# Recognition of desulfoferrodoxin by a nanobody

Target, desulfoferrodoxin from the Terrabacteria group: MQKLDLFKCDVCGNIIQTIIIGGGELVCCGQPMNRLEIKTKEDAMLEKHVPIFTKTEDGKDEIRVGEVLHPMKEEHHIVFIEAISEDKNNMQLKYLHSDEEPKMIFNKTSEKMIARELCNIHGLWEGEND

Starting nanobody: QVQLQESGGGLVQAGGSLRLSCAASGRTFSRYAMGWFRQAPGKEREFVAAIRPGEVFTKYVDSVKGRFTISRDNSKNTVYLEMNSLKPEDTAVYYCGALRKDSITLTSDEAYAYWGQGTQVTVSS

Computed backbone of the complex, before any changes:
């Protein structure tokens, strides 16, 4: 268990993110919560899911999902994007609605940044800037 | 892996009732959220009802709320759809599905990894 890990209760569907690691076991609905498996460019469908670091036209830092923009429909969309510093001391999260583009403007807080995104169908995906 | 088989469909007059069953075989049925979907001729498959493994957490499409009840019996590896006050517009093939492990939405057919073959429900006026 590491800081900012995501956990899901398979019974009720709650998803939580760890903030402080106290060393206990996370339990929901009478059973251990399961850590969400992070998918990367080695998995299938990576061109629509791996988050990509780019710049806006006016030079702001942006994360987009993905190389090919993911569809944003009520039944199938990106729920949120996170920008995480390498040391995990800074995290920015944008919730997305299905009527939005799968993009997030963020503040660069370290040279190396990690992006995560959650698709309501295909789970948790991660990418890095170069 | 889960194999699913629906039963209990048939012909019924408007206002009548039916109970559908979906028998699951394979491992760990009790860990899957389960859903019922339906497909009328010429239409896309649509969400009807879903139930999470905890048996208490259910969701329904608005058009069936108060008329349909989803339930599950984990000891029998079976999910049920009790359909009351049936209307002609409920006529469809009803499919039972098991949710993908990494999916968080209950209402998209893309969220489901395993499907039964379907059972026909016909409601005459």
């Amino acid at each position: 268990m590491q800081k900012l890990d995501l956990f899901k209760c398979d019974v009720c569907g709650n998803i939580i993110q760890t903030i402080i690691i106290g060393g206990g076991e996370l339990v929901c609905c009478g059973q251990p919560m399961n850590r969400l498996e992070i998918k990367t460019k080695e998995d299938a469908m990576l061109e629509k899911h791996v988050p990509i670091f780019t710049k806006t036209e006016d030079g702001k830092d942006e994360i987009r999902v993905g190389e090919v923009l993911h569809p944003m429909k009520e039944e199938h969309h990106i729920v949120f994007i996170e920008a995480i510093s390498e040391d995990k001391n800074n995290m920015q999260l944008k919730y997305l609605h299905s009527d939005e583009e799968p993009k997030m403007i963020f503040n660069k807080t370290s040279e190396k940044m990690i992006a995560r995104e959650l698709c309501n169908i295909h789970g948790l995906w991660e990418g890095e800037n170069d | 892996q889960v194999q699913l088989q629906e039963s209990g469909g048939g012909l019924v007059q408007a206002g009548g009732s039916l109970r559908l069953s979906c028998a699951a075989s394979g491992r760990t049925f009790s860990r899957y959220a389960m859903g019922w979907f339906r497909q009328a001729p010429g239409k896309e498959r649509e969400f009807v009802a879903a139930i999470r493994p905890g048996e208490v957490f259910t969701k329904y499409v608005d058009s069936v709320k108060g008329r349909f009840t989803i339930s599950r019996d984990n000891s029998k590896n079976t999910v049920y759809l009790e359909m009351n006050s049936l209307k002609p517009e409920d006529t469809a093939v009803y499919y039972c599905g098991a949710l993908r492990k990494d999916s968080i939405t209950l209402t998209s057919d893309e969220a489901y990894a395993y499907w039964g073959q379907g059972t026909q429900v016909t409601v005459s006026s």

The site consists mostly of loops. The nanobody's CDR2 lies against the target's Val11 and Cys12. Its CDR3 runs along the target's Asn120, Ile121 and His122, and also reaches Lys8, Ile15, Lys39, Glu75 and His76. Residues are numbered sequentially along each chain, without an antibody numbering scheme, and every replacement is in the nanobody. All structures and binding effects described here are computed, not measured.

1. Pro53→Tyr changes a CDR2 residue that only grazes the target's Asp10 and Val11. Relative to the starting design, the mutant is predicted to be a better binder. Tyr53 packs against the target's Gln31, while the neighbouring Arg52 gains contact with the target's Gly13, though it also nears the like-charged Lys8. The larger ring probably covers surface that proline cannot reach. Tyr53 is carried forward.

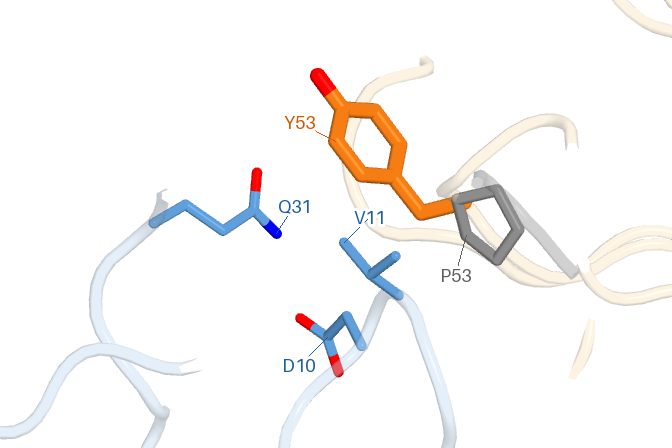
Pro53→Tyr beside Asp10, Val11 and Gln31, with the old side chain gray, the new one orange and target residues blue. In every panel, a dashed line is a polar contact in that particular model; only those that persist from model to model count as bonds in the text.

2. Arg52→Gly/Thr105→Asn alters CDR2 and CDR3. Arg52 lies across the target's Val11, Cys12 and Gly13 and hydrogen-bonds to the Cys12 backbone; Thr105 touches Ile121 and pairs backbones with Asn120. Predicted affinity comes out far behind the best design so far, and no reliable pose emerges. Losing the long arginine side chain is a plausible cause, but the replacements cannot be separated.

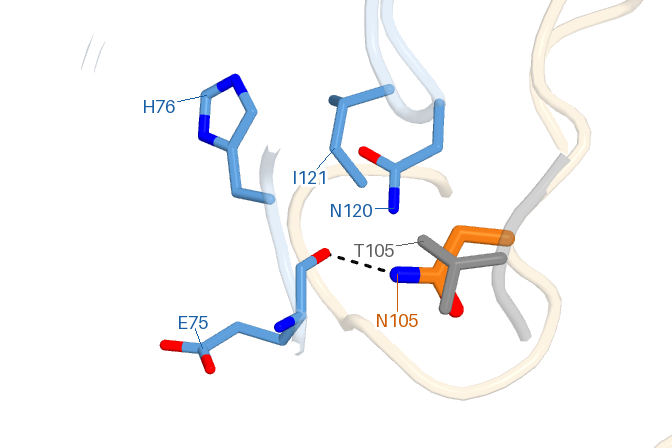
Thr105→Asn near the target's Glu75, Asn120 and Ile121.

3. Phe57→Ile/Ser103→Thr replaces a CDR2 ring resting on the target's Val11 and Cys12, and a CDR3 serine hydrogen-bonded to its Lys8 and Ile121 backbone. The computed result is much worse, with no dependable placement on the target. Both new side chains branch close to the backbone, which may crowd these contacts.

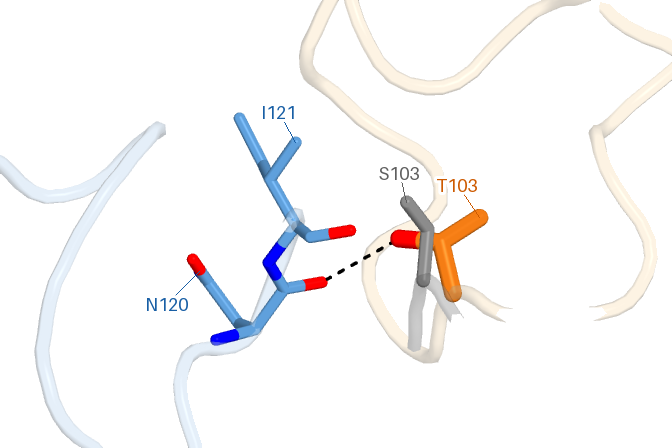
Ser103→Thr beside the target's Asn120 and Ile121.

4. Arg100→Phe/Asp102→Phe removes two CDR3 charges near the target's Lys39. Arg100 shares the lysine's charge; Asp102 forms a salt bridge with it and contacts the target's His122 and Gly123. The pair is a large predicted loss for binding, and the pose becomes uncertain. Any relief of repulsion may be outweighed by losing the salt bridge.

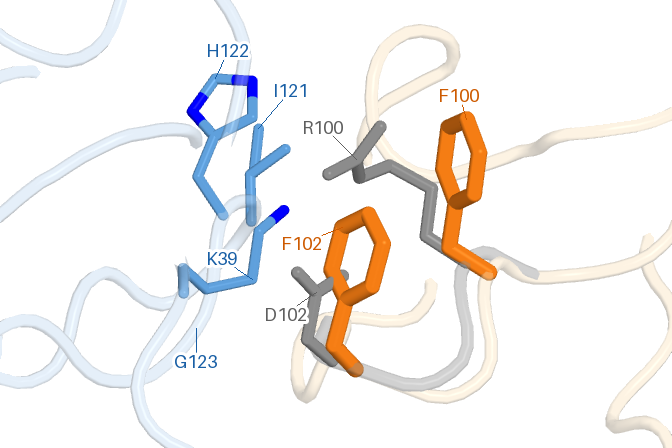
Arg100→Phe/Asp102→Phe near the target's Lys39, His122 and Gly123.

5. Ile104→Phe enlarges a CDR3 residue that packs on the target's Asn120 and pairs with its backbone. Versus the best design so far, this mutant is expected to be much the weaker binder. It has no convincing pose, so contacts cannot explain the result; the loop as it stands may accommodate the ring poorly.

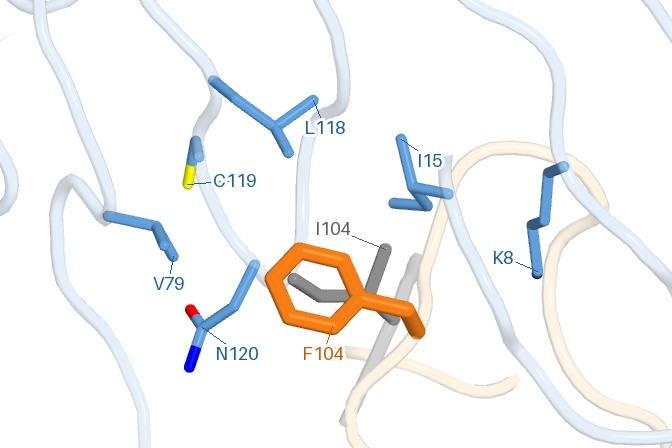
Ile104→Phe among the target's Ile15, Val79, Leu118 and Asn120.

6. Thr107→Ser/Ala111→Gly trims two CDR3 residues. Thr107 has no steady contact, and Ala111 just brushes the target's Ile121. The modelled interface binds better. Neither new residue gains a contact, but the nanobody's Lys101 backbone now hydrogen-bonds to the target's Lys8, and Thr105 adds a hydrogen bond to Asn120. Smaller side chains perhaps let the loop settle. Both replacements are kept.

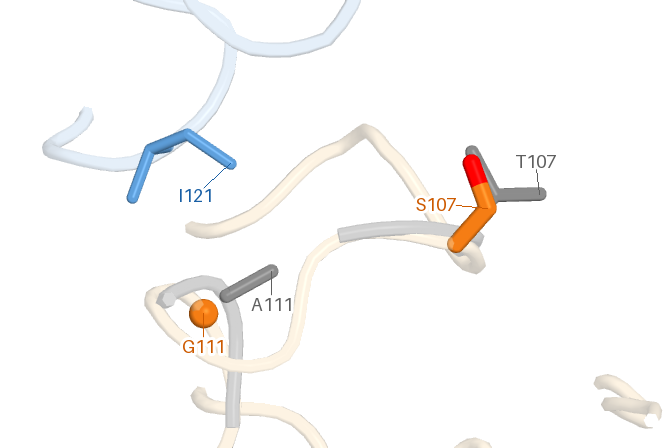
Thr107→Ser/Ala111→Gly with the target's Ile121.

7. Asp102→Phe/Ser108→Asp, in CDR3, replaces the salt-bridge partner of the target's Lys39 and a serine lightly touching its Glu75 and Ile121. This makes the nanobody a far poorer predicted binder, without a trustworthy pose. Phenylalanine cannot pair with the lysine, and Asp108 could be repelled by Glu75; either may contribute.

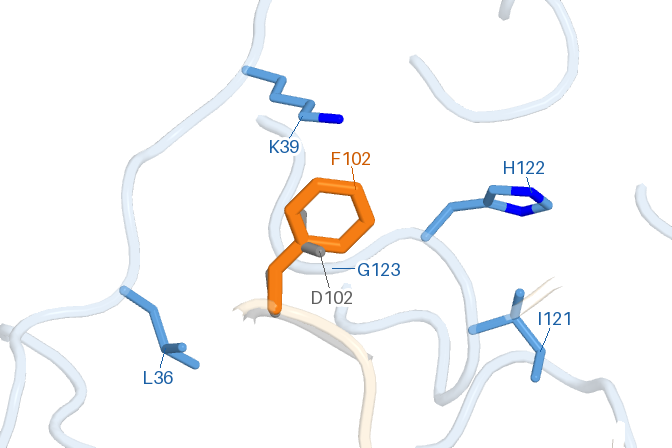
Asp102→Phe near the target's Leu36, Lys39 and Gly123.

8. Arg31→Pro/Gly54→Lys involves CDR1 and CDR2. Arg31 forms a salt bridge with the target's Asp10, packs on its Gln31 and hydrogen-bonds to its Pro32 backbone; Gly54 pairs backbones with Val11. Computed affinity falls far behind, and no pose is secure. Proline cannot supply the arginine's polar contacts, and lysine may not fit where glycine approaches so closely.

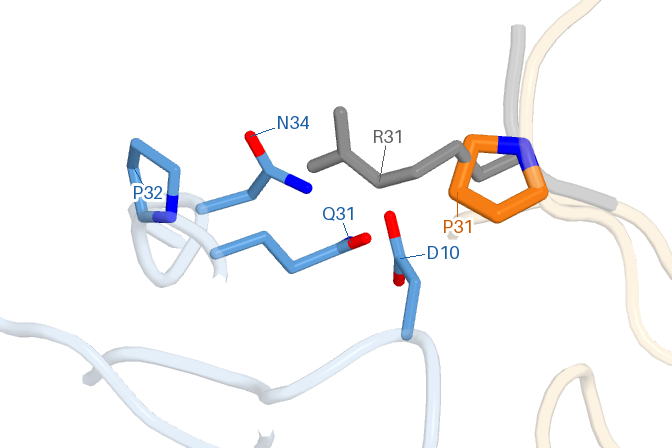
Arg31→Pro near the target's Asp10, Gln31 and Pro32.

9. Phe57→Tyr/Ile104→Phe adds a hydroxyl to the ring on the target's Val11 and Cys12, and enlarges the residue now touching its Ile15, Leu118 and Asn120. The prediction is much worse than for the best design so far. Both new residues nevertheless keep the same partners, and the nanobody's Asp102 gains a backbone hydrogen bond to the target's Gly123. The contacts do not explain the decline.

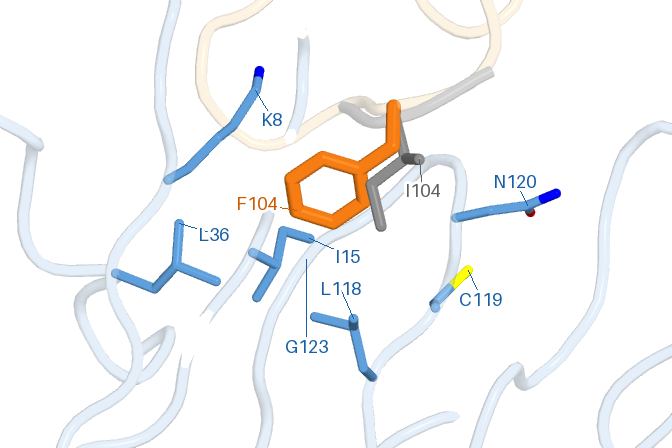
Ile104→Phe beside the target's Ile15, Leu118 and Asn120.

10. Arg52→Leu/Ser108→Asn changes the arginine spanning the target's Val11 to Gly13 and the serine at the edge of its Glu75 and Ile121. The pair is a large computed loss for binding, leaving the pose unresolved. Leucine avoids repulsion from the target's Lys8, but probably lacks the arginine's reach and cannot replace its hydrogen bond. Asn108 may share responsibility.

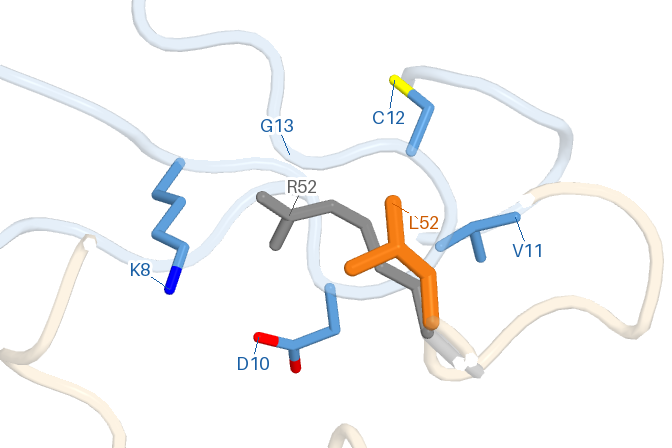
Arg52→Leu, laid onto the earlier design's pose, near the target's Lys8, Val11, Cys12 and Gly13.

11. Val56→Ala/Thr105→Gly shrinks a CDR2 residue with no steady contact and a CDR3 residue hydrogen-bonded to the target's Asn120. The mutant is predicted to be the stronger binder. Gly105 retains only the backbone pairing, suggesting that the threonine side chain is dispensable. The nanobody's Ser108 now packs on the target's Ile121, while Arg52 loses contact with Val11, and Asp102 with Gly123. These shifts do not clearly account for the gain. Both replacements are carried forward.

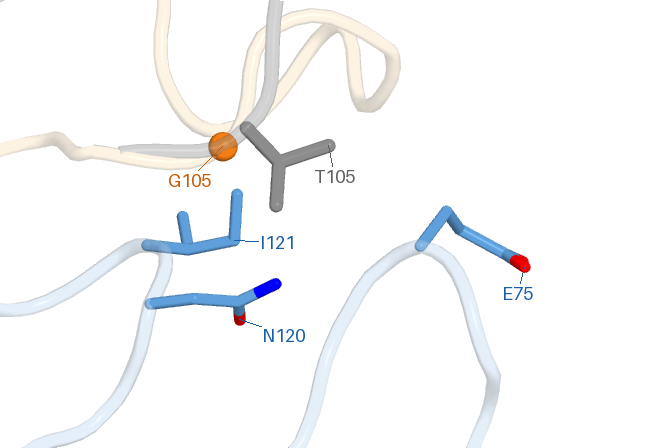
Thr105→Gly near the target's Glu75, Asn120 and Ile121.

12. Gly54→Arg/Phe57→Leu alters the CDR2 glycine paired with the target's Val11 backbone and the ring covering Val11 and Cys12. The modelled interface binds far worse, with no well-defined pose. Added bulk at 54 or lost ring surface at 57 could disturb this patch.

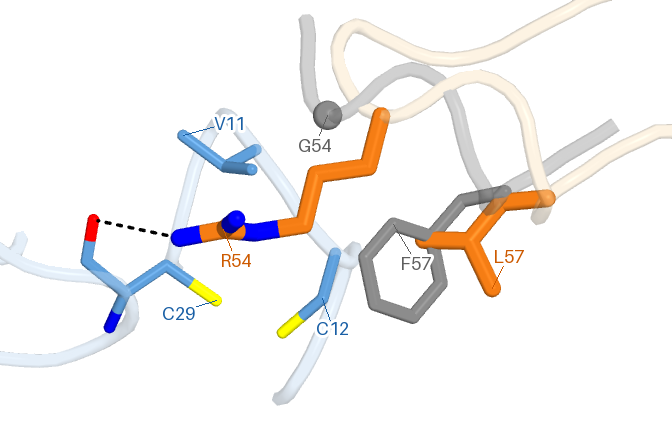
Gly54→Arg/Phe57→Leu near the target's Val11, Cys12 and Cys29.

13. Phe57→Leu alone isolates the change over the target's Val11 and Cys12. Relative to the best design so far, it makes a much poorer predicted binder, again with no reliable pose. Hydrophobicity by itself seems insufficient; the broad, flat ring probably matters. This replacement could account for the preceding result without Arg54.

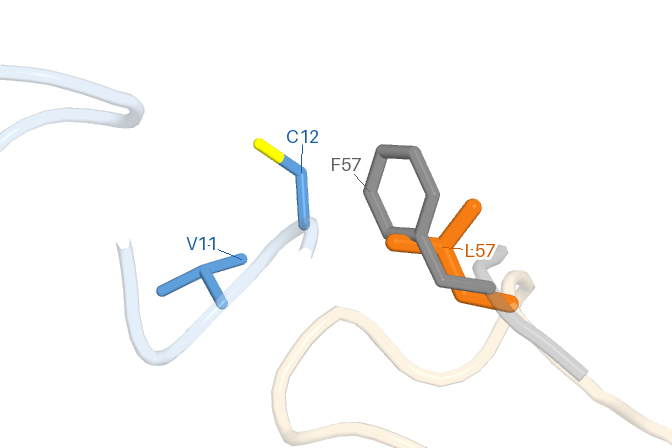
Phe57→Leu beside the target's Val11 and Cys12.

14. Ile104→Ser/Ser108→Thr changes the residue packed on the target's Ile15, Leu118 and Asn120, and the serine on its Ile121. Predicted affinity comes out behind. Thr108 still touches Ile121, but Ser104 keeps only the backbone bond to Asn120. The lost hydrophobic packing is the likely cost, despite the nanobody's Arg52 and Asp102 recovering some contacts.

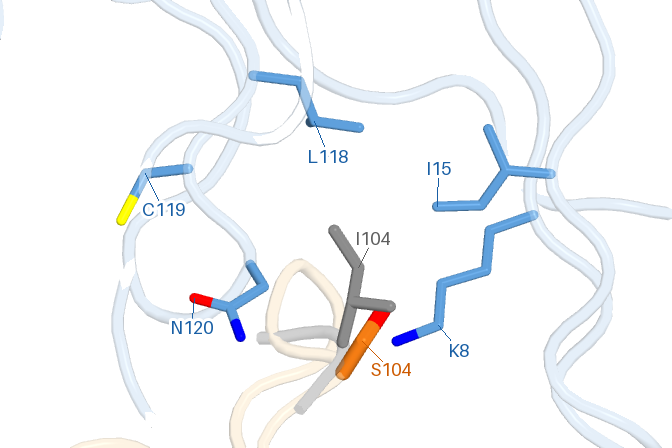
Ile104→Ser near the target's Ile15, Leu118 and Asn120.

15. Tyr32→His/Ile104→Phe changes a CDR1 residue without steady contact and the isoleucine against the target's Ile15, Leu118 and Asn120. The computed result is better. His32 makes no steady contact either, but Phe104 keeps the isoleucine's partners and also reaches the target's Val79 and Cys119. The target's Lys8 is no longer close to Arg52 or hydrogen-bonded to Lys101 and Ser103. Since Phe104 fares badly in mutants 5 and 9, its value seems to depend on context, perhaps on Gly105 or His32. Both replacements are kept.

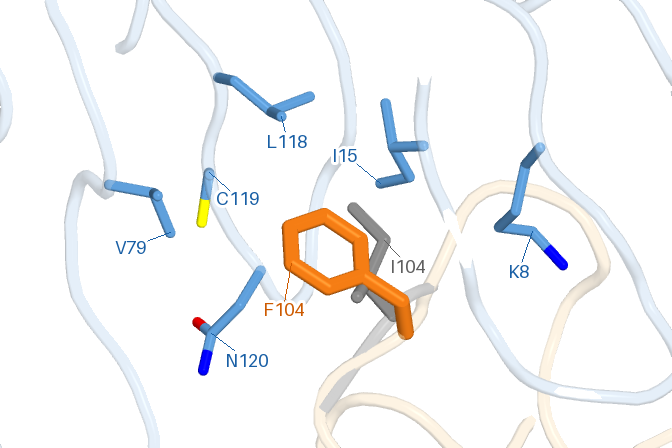
Ile104→Phe among the target's Ile15, Val79, Leu118 and Cys119.

16. Arg52→Thr/Gly54→Met replaces the arginine on the target's Cys12 and Gly13 and the glycine paired with its Val11 backbone. The pair is a large predicted loss for binding, and the nanobody cannot be placed with confidence. A shorter side chain at 52 and a bulkier one at 54 may each spoil the fit of CDR2.

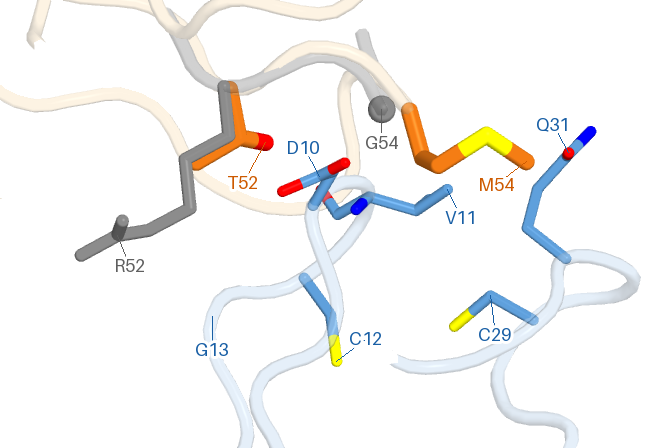
Arg52→Thr/Gly54→Met, laid onto the earlier design's pose, near the target's Val11, Cys12 and Gly13.

The best design overall is mutant 15, which combines Tyr32→His/Pro53→Tyr/Val56→Ala/Ile104→Phe/Thr105→Gly/Thr107→Ser/Ala111→Gly. It is predicted to bind far better than the starting nanobody, with a confidently modelled interface.

Final sequence: QVQLQESGGGLVQAGGSLRLSCAASGRTFSRHAMGWFRQAPGKEREFVAAIRYGEAFTKYVDSVKGRFTISRDNSKNTVYLEMNSLKPEDTAVYYCGALRKDSFGLSSDEGYAYWGQGTQVTVSS

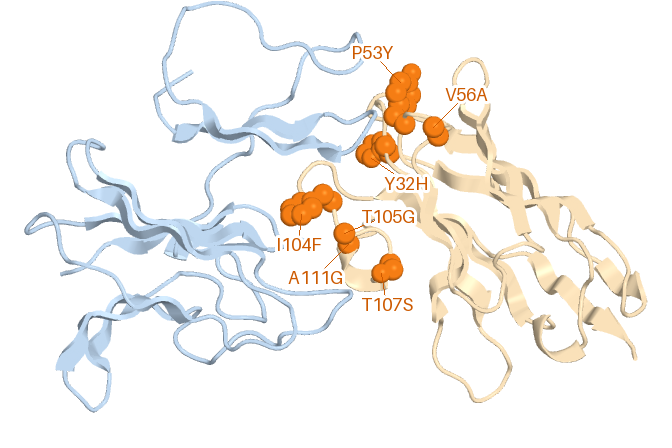
The final complex, with the target pale blue, the nanobody pale orange and side chains that differ from the start as orange spheres.

The predictions favor a binder that holds two patches of this target. Around the target's Asp10 to Gly13, they favor a long arginine at nanobody position 52, tyrosine at 53, glycine at 54 and phenylalanine at 57. Along the target's Asn120 and Ile121, they favor hydrogen bonds from Ser103 and the backbones of 104 and 105, with a hydrophobic side chain at 104 against the target's Ile15 and Leu118. Phenylalanine does well there only alongside His32, Ala56 and Gly105. Small residues suit 105, 107 and 111. Charged partners complete the interface: the nanobody's Arg31 and Lys101 pair with the target's Asp10, Asp102 with Lys39, and Glu110 hydrogen-bonds to His76.

The clearest thing to avoid is an aliphatic side chain at 57. The predictions also disfavor shortening Arg52, enlarging Gly54 or Ser108, placing serine at 104, and removing the charge of Arg31 or Asp102, although each of these is seen only together with another replacement.